# Changes to an antibody Fv against a TusA family sulfurtransferase

The target is a bacterial sulfurtransferase of the TusA family.

Target sequence (residues written without a prefix): MTGKTAFDREVDCYGLWCPMPIVKASEEMTRMEAGSVLKIISTDSAAEEDFRAWSRKTGNAFLECTRDGELLEIYIRKGA

Starting Fv (heavy chain H: and light chain L:, each numbered sequentially): VH: EVQLVESGGGLVQPGGSLRLSCAASGFTLSLYLIHWVRQAPGKGLEWVASINSNIDFKSYADSVKGRFTISADTSKNTAYLQMNSLRAEDTAVYYCARLYQTYIDYWGQGTLVTVSS VL: DIQMTQSPSSLSASVGDRVTITCRASQSIRKYLAWYQQKPGKAPKLLIYSASSLQSGVPSRFSGSRSGTDFTLTISSLQPEDFATYYCQQGRRLPLTFGQGTKVEIK

Backbone model:
Amino acid sequence: MTGKTAFDREVDCYGLWCPMPIVKASEEMTRMEAGSVLKIISTDSAAEEDFRAWSRKTGNAFLECTRDGELLEIYIRKGA
Amino acid sequence: EVQLVESGGGLVQPGGSLRLSCAASGFTLSLYLIHWVRQAPGKGLEWVASINSNIDFKSYADSVKGRFTISADTSKNTAYLQMNSLRAEDTAVYYCARLYQTYIDYWGQGTLVTVSS
Amino acid sequence: DIQMTQSPSSLSASVGDRVTITCRASQSIRKYLAWYQQKPGKAPKLLIYSASSLQSGVPSRFSGSRSGTDFTLTISSLQPEDFATYYCQQGRRLPLTFGQGTKVEIK
């Protein structure tokens, strides 16, 4: 493990800008079980803050965000 | 199965108001980004406003900011567009549209708004 | 805002012809482009999403391709029911923006 969180599903949001990454991730969450982890791949510099705010509002758990240049990998656990 | 049905269009004088409704069926409206897209007679498509209630997101085209308000009533599975201070250039067919991922997969039939003296 | 420049604005073709319509984005939109067909008096209908993916129920004579910021919709053998106006739309960001449309008339 290089510090990355394990995940159950991945959603590709490369090159999308707000609100598209959250919309796409929210749609994918409807098909996931509670406790499952979604990995989001994004290049929107605002995505980390947007997903933190979204997680607090929706009762999902923001687990981790890693950066490599413009690439963000965001991990969120689905709540109940 | 999936349907979007617009209503509330009509003839109105400049400066007047109308409220459009988009009744959704076959899916939970609040989980999707819902758009209003308009088409002036003989012209192309223009995005007007979007809402996603699940993430408390609303956005408006510059041409309608301050005049139009998008909203939704999740208990009725319905989105709304309140249009105030209407102008002749707002004359169009107004479509309700559902975004899935990055594209619109379903459109309503449209409702005509005519703003004329 | 991302501008979508669509060409031609109209064309006439015979049944069986190969028809191509192009759309250029003012900046990179990667694959986030959709094509719609609109018949007179009707709402638009999705044909192609993600630049080249064919929507379910759409005939295989429709196809899409991408080269950088240039996108092409192709109808390999035009049919009488393909008389319509076609629009491209970028889905990378708001505002959603559409090409100006291409009216296809069948001779």

All structures and binding effects here are computational predictions rather than measurements.

## 1. H:N54H

H:N54, in CDR-H2, hydrogen-bonds to S26 on a target helix. Carrying H:N54H, the modelled complex appears about as stable as the starting one. Histidine loses the bond and only grazes S26, W54, K57 and T58, while H:L33 gains contact with M20. The bond seems dispensable, and the starting design stays.

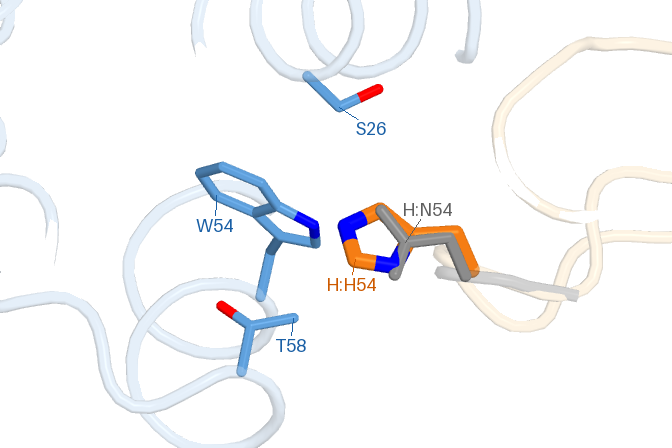
H:N54H with target residues S26, W54 and T58 in blue, the old side chain in gray and the new one in orange. In every panel, a dashed line is a polar contact in that particular model; the text goes by what most predictions agree on, which may be fewer bonds.

## 2. L:L94R

L:L94, in CDR-L3, rests against P19 and M20. Following L:L94R, the target is predicted to be bound far worse than by the starting design. The Fv can no longer be placed reliably, and the change is dropped. A long, charged side chain probably suits this nonpolar patch poorly.

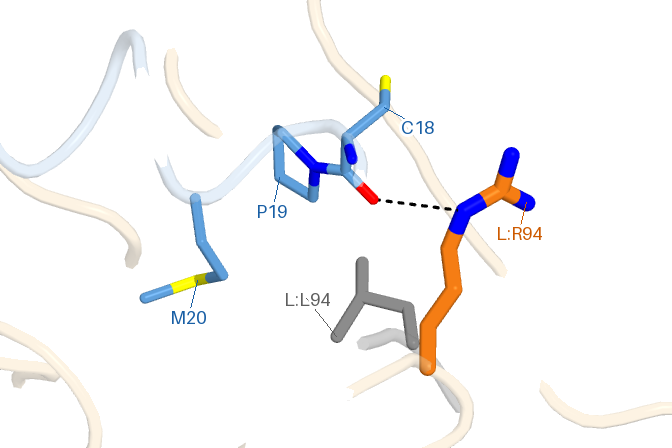
L:L94R with target residues C18, P19 and M20.

## 3. L:L94I

The same leucine on P19 and M20 becomes its isomer, isoleucine. Relative to the starting design, L:L94I makes the predicted interaction neither clearly stronger nor weaker. Isoleucine retains the contact with P19 but not M20, suggesting that nonpolar cover for the proline is enough. Leucine stays.

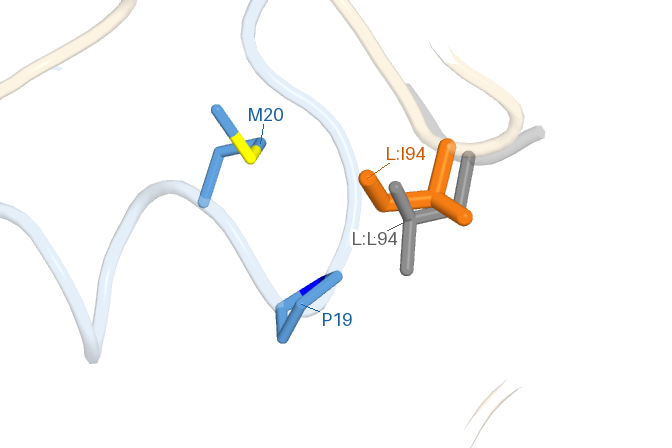
L:L94I beside target P19 and M20.

## 4. L:R92S

L:R92, in CDR-L3, lies against G15 and W17, hydrogen-bonds to the G15 backbone and forms a backbone-to-backbone bond with W17. Carrying L:R92S, the modelled complex appears more stable than the starting one, making this the best design so far.

Serine keeps only the backbone bond to W17, and H:L33 picks up M20. That bond needs no long side chain, so a small, neutral residue may let the two loops settle together more easily.

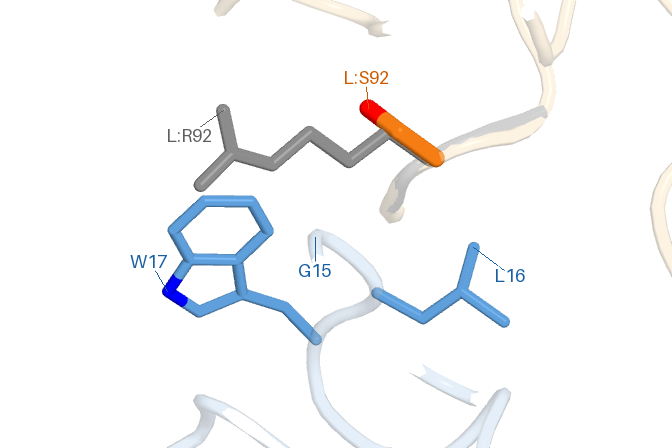
L:R92S with target residues G15, L16 and W17.

## 5. H:D56W

H:D56, in CDR-H2, sits against K57 in a salt bridge. Following H:D56W, the target is expected to be bound about as well as by the best design so far. Tryptophan lies against K57 and T58, and its broad ring may offset the lost charge pair. The variant is not kept.

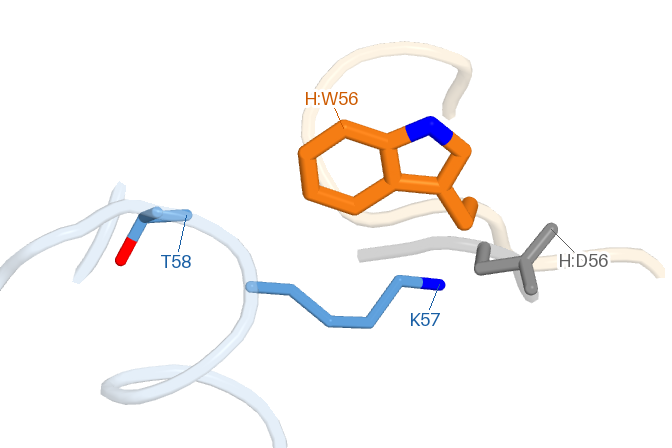
H:D56W beside target K57 and T58.

## 6. H:Y100K + L:S92E

H:Y100, in CDR-H3, contacts E27, and L:S92 holds the backbone bond to W17. Relative to the best design so far, H:Y100K + L:S92E makes the predicted interaction much weaker, and both changes are dropped. No dependable binding arrangement emerges. The lost ring or either new charge could be responsible.

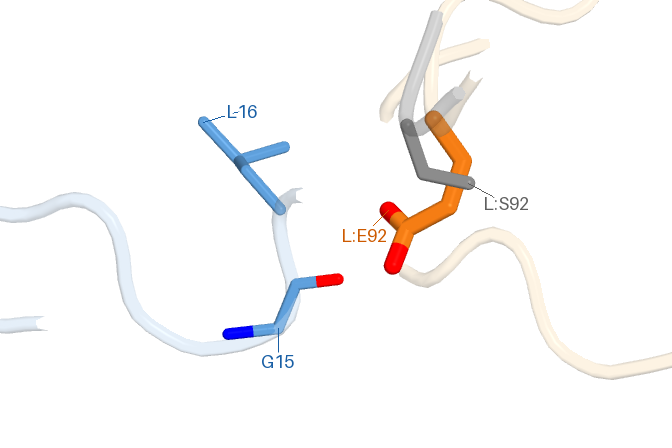
L:S92E with target residues G15 and L16.

## 7. L:Y32I

L:Y32, in CDR-L1, hydrogen-bonds to the Y14 backbone and covers G15 and L16. Carrying L:Y32I, the modelled complex appears less stable than that of the best design so far. Isoleucine contacts only L16, probably because it lacks both the reach and the hydroxyl to engage the rest of this target loop. Tyrosine stays.

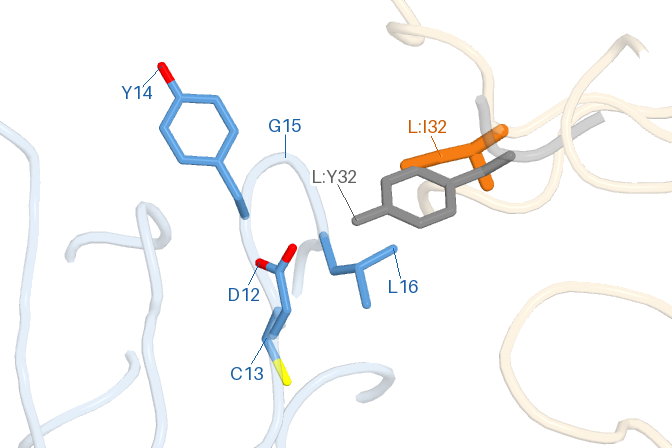
L:Y32I with target residues D12 through L16.

## 8. H:L31T + H:Y100N

H:L31, in CDR-H1, lightly brushes S26, E27 and T30, while H:Y100 leans on E27. Following H:L31T + H:Y100N, the target is predicted to be bound worse than by the best design so far. Threonine only skims E27 and T30, and asparagine makes no lasting contact. Losing the aromatic ring is a plausible cause, though the changes are not separated. Neither is kept.

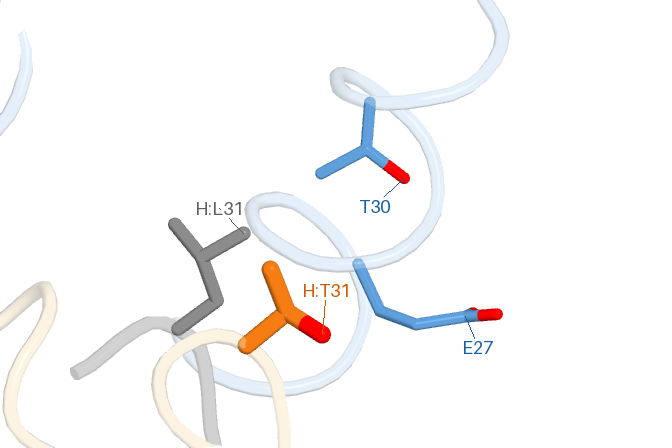
H:L31T beside target E27 and T30.

## 9. H:S53I + L:R93I

H:S53, in CDR-H2, just reaches K57, and L:R93, in CDR-L3, lies against W17. Relative to the best design so far, H:S53I + L:R93I makes the computed interaction weaker, so the pair is discarded. H:I53 forms a backbone hydrogen bond with K57 and L:I93 still meets W17, but H:N54 loses its bond to S26. These mixed contacts do not explain the decline.

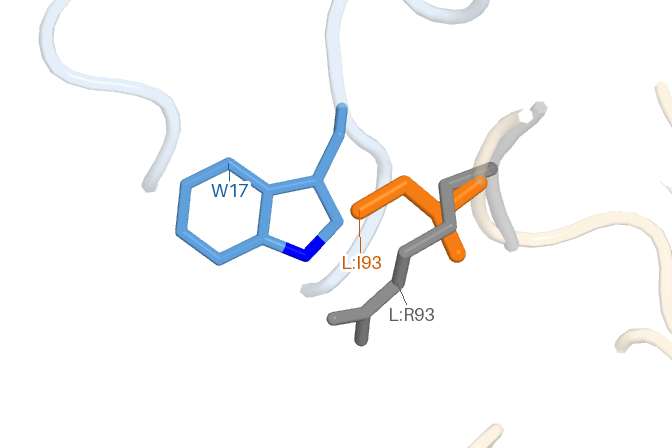
L:R93I with target residue W17.

## 10. H:D56E + L:Y32K

H:D56 pairs with K57, while L:Y32 engages the loop from Y14 to L16. Carrying H:D56E + L:Y32K, the modelled complex appears far less stable than that of the best design so far. Its geometry is too uncertain to read contacts from. Glutamate preserves the negative charge, so the lysine is the likelier culprit given variant 7, but neither change is tested alone. Both are dropped.

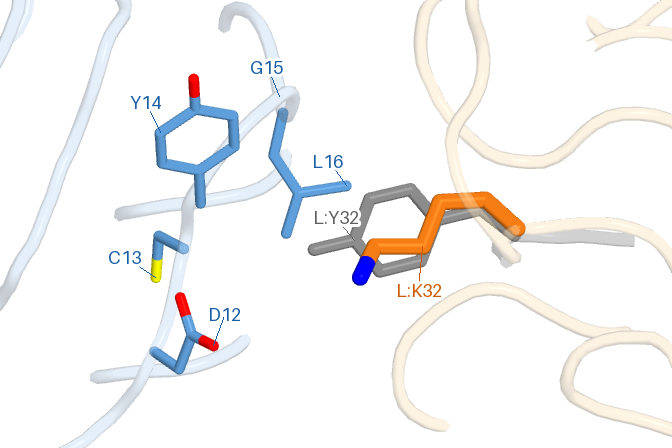
L:Y32K with target residues D12 through L16.

## 11. H:F57L

H:F57, in CDR-H2, rests on P19. Following H:F57L, the target is expected to be bound about as well as by the best design so far. Leucine also covers P19, suggesting that a ring is optional here.

Elsewhere, gains and losses seem to balance. H:L31 meets T30, H:I55 meets V23 and L:Y32 settles against Y14, while H:L33 leaves M20, H:Y100 leaves E27 and H:N54 loses its S26 bond. Phenylalanine stays.

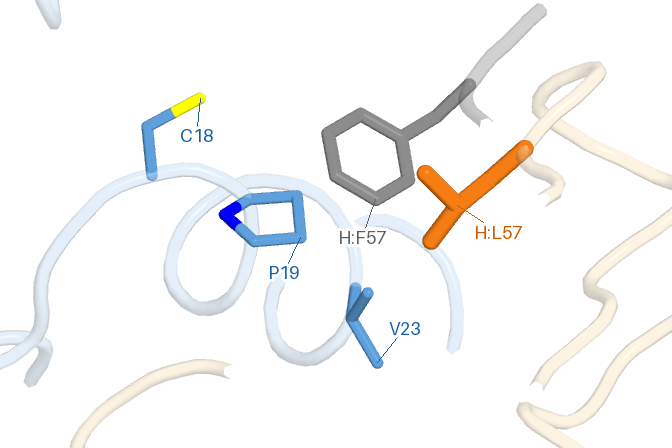
H:F57L with target residues C18, P19 and V23.

## 12. L:Y32F

This change removes only the hydroxyl of L:Y32, the residue that bonds to the Y14 backbone and covers G15 and L16. Relative to the best design so far, L:Y32F makes the predicted interaction weaker. Phenylalanine keeps just L16. A new salt bridge from L:R30 to D12 and a contact between H:F57 and C18 do not compensate, so the hydroxyl appears to matter. The change is dropped.

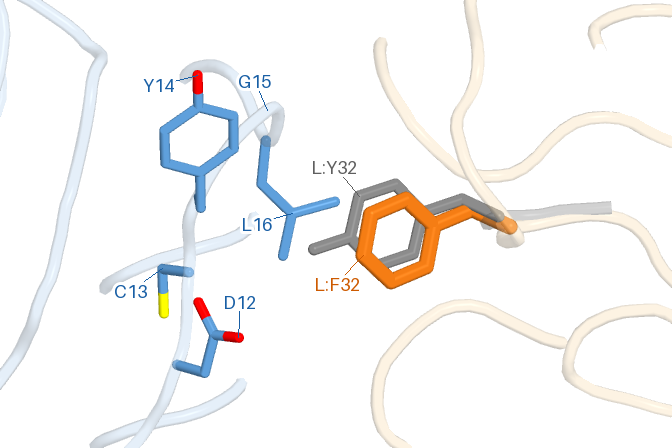
L:Y32F with target residues D12 through L16.

## 13. L:Y32S

Serine offers a hydroxyl without a ring where L:Y32 meets Y14, G15 and L16. Carrying L:Y32S, the modelled complex appears less stable than that of the best design so far. Serine hardly reaches L16 and makes no bond to Y14. Elsewhere, H:Y100 gains a hydrogen bond to R31 and H:N54 loses its bond to S26. The hydroxyl probably needs the ring to carry it to the target backbone, and tyrosine stays.

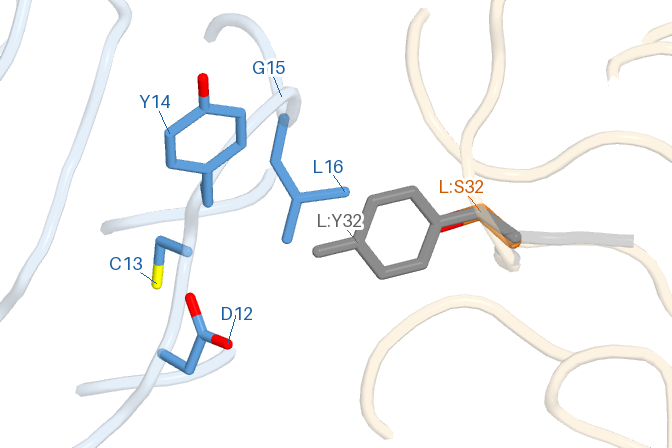
L:Y32S with target residues D12 through L16.

## 14. H:N52M

H:N52, in CDR-H2, makes only glancing contact with V23. Following H:N52M, the target is predicted to be bound better than by the best design so far. Methionine presses against V23, and its flexible, nonpolar side chain probably matches this helical valine better than a short amide does. The change is carried forward with L:R92S.

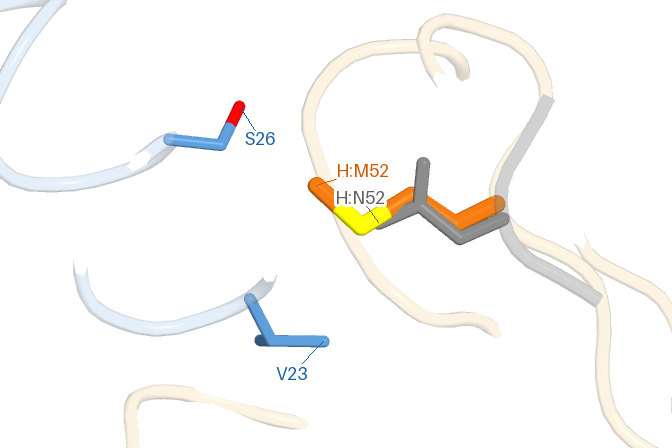
H:N52M beside target V23 and S26.

## 15. H:N54H + L:R93Y

H:N54 now only brushes S26 and T58, while L:R93 lies against W17. Relative to the best design so far, H:N54H + L:R93Y makes the computed interaction weaker, and neither change is kept. Histidine hydrogen-bonds to target W54 and tyrosine still meets W17, so the contacts give no clear reason. Suspicion falls on losing L:R93, since H:N54H alone is neutral in the starting design and variant 9 also replaces this arginine.

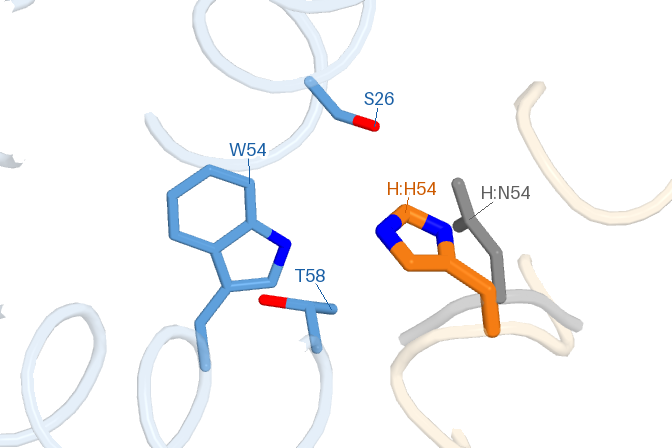
H:N54H with target residues S26, W54 and T58.

## 16. H:L33D

H:L33, in CDR-H1, sits against V23. Carrying H:L33D, the modelled complex appears far less stable than that of the best design so far. Aspartate still contacts V23, but a carboxylate beside valine probably sheds water without gaining a polar partner. Leucine stays.

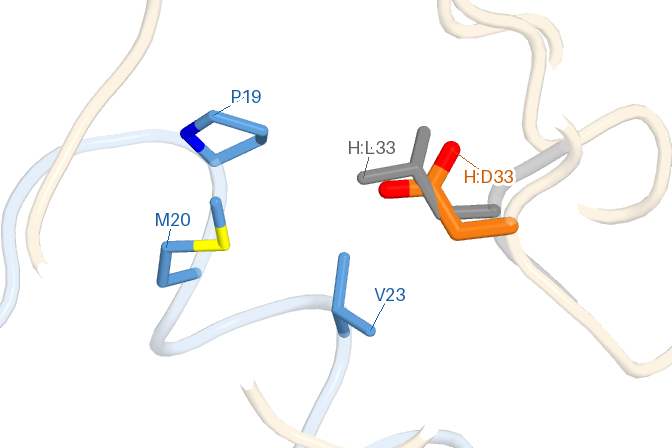
H:L33D with target residues P19, M20 and V23.

## 17. H:F57W + L:S92D

H:F57 covers P19, and L:S92 bonds through its backbone to W17. Following H:F57W + L:S92D, the target is expected to be bound far worse than by the best design so far. The Fv finds no convincing position, and the pair is discarded. Tryptophan may crowd P19, or an acid at L:92 may be unfavorable, which would also fit variant 6.

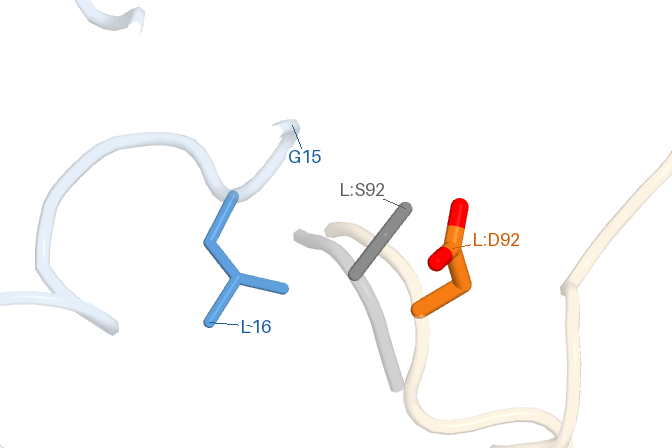
L:S92D beside target G15 and L16.

## 18. H:D56W + H:L99S

H:D56 forms the salt bridge with K57, and H:L99, in CDR-H3, contacts M20. Relative to the best design so far, H:D56W + H:L99S makes the predicted interaction stronger, and both changes are kept.

Tryptophan lies across K57 and T58, while serine only grazes E27. H:T102 now reaches M20 as L:L94 leaves it, H:I55 adds V23, and H:Y100 adds R31. The smaller serine may let its neighbors settle closer. H:D56W alone is neutral in an earlier design, but H:L99S is never tested alone, so the gain belongs to the pair.

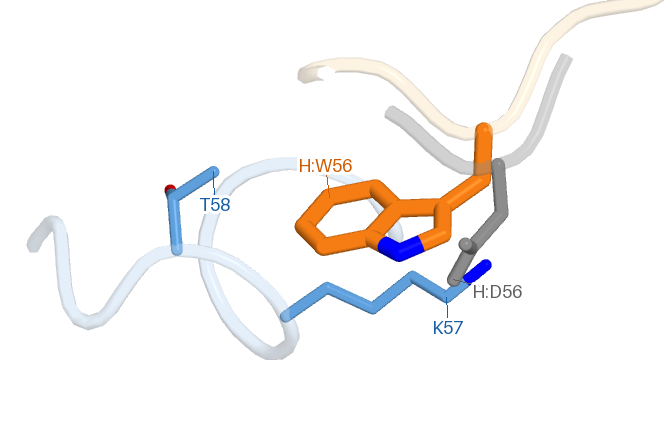
H:D56W with target residues K57 and T58.

## The final design

The best design overall carries H:N52M + H:D56W + H:L99S + L:R92S. It is predicted to bind far better than the starting Fv, and its interface is modelled with confidence.

Final Fv: VH: EVQLVESGGGLVQPGGSLRLSCAASGFTLSLYLIHWVRQAPGKGLEWVASIMSNIWFKSYADSVKGRFTISADTSKNTAYLQMNSLRAEDTAVYYCARSYQTYIDYWGQGTLVTVSS VL: DIQMTQSPSSLSASVGDRVTITCRASQSIRKYLAWYQQKPGKAPKLLIYSASSLQSGVPSRFSGSRSGTDFTLTISSLQPEDFATYYCQQGSRLPLTFGQGTKVEIK

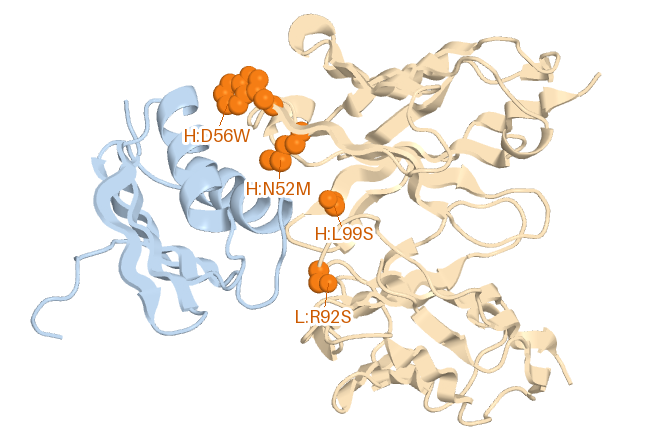
The final complex, with the target in pale blue, the Fv in pale orange and the changed side chains as orange spheres.

## What this target wants from a binder

Along the target's D12 to W17 stretch, the predictions favor hydrogen bonds to the backbone. Tyrosine at L:32 supplies both reach and a hydroxyl for Y14, and a small, neutral serine at L:92 preserves the backbone bond to W17. L:R30 pairs with D12, and L:R93 seems worth keeping against W17, though its evidence comes only from paired changes.

On the helical patch of P19, M20, I22 and V23, they favor nonpolar side chains: leucine at H:33 and methionine at H:52 on V23, with H:I55 alongside. P19 accepts phenylalanine or leucine at H:57, and leucine or isoleucine at L:94.

Near the charged residues, the favored design uses aromatic rings: H:Y100 against E27 and R31, and H:W56 against K57 and T58, the latter together with serine at H:99. The K57 salt bridge appears replaceable.

The predictions argue against charge at H:33 or L:94 and against replacing L:Y32. Less certainly, they also disfavor acids at L:92 and losing the ring at H:100.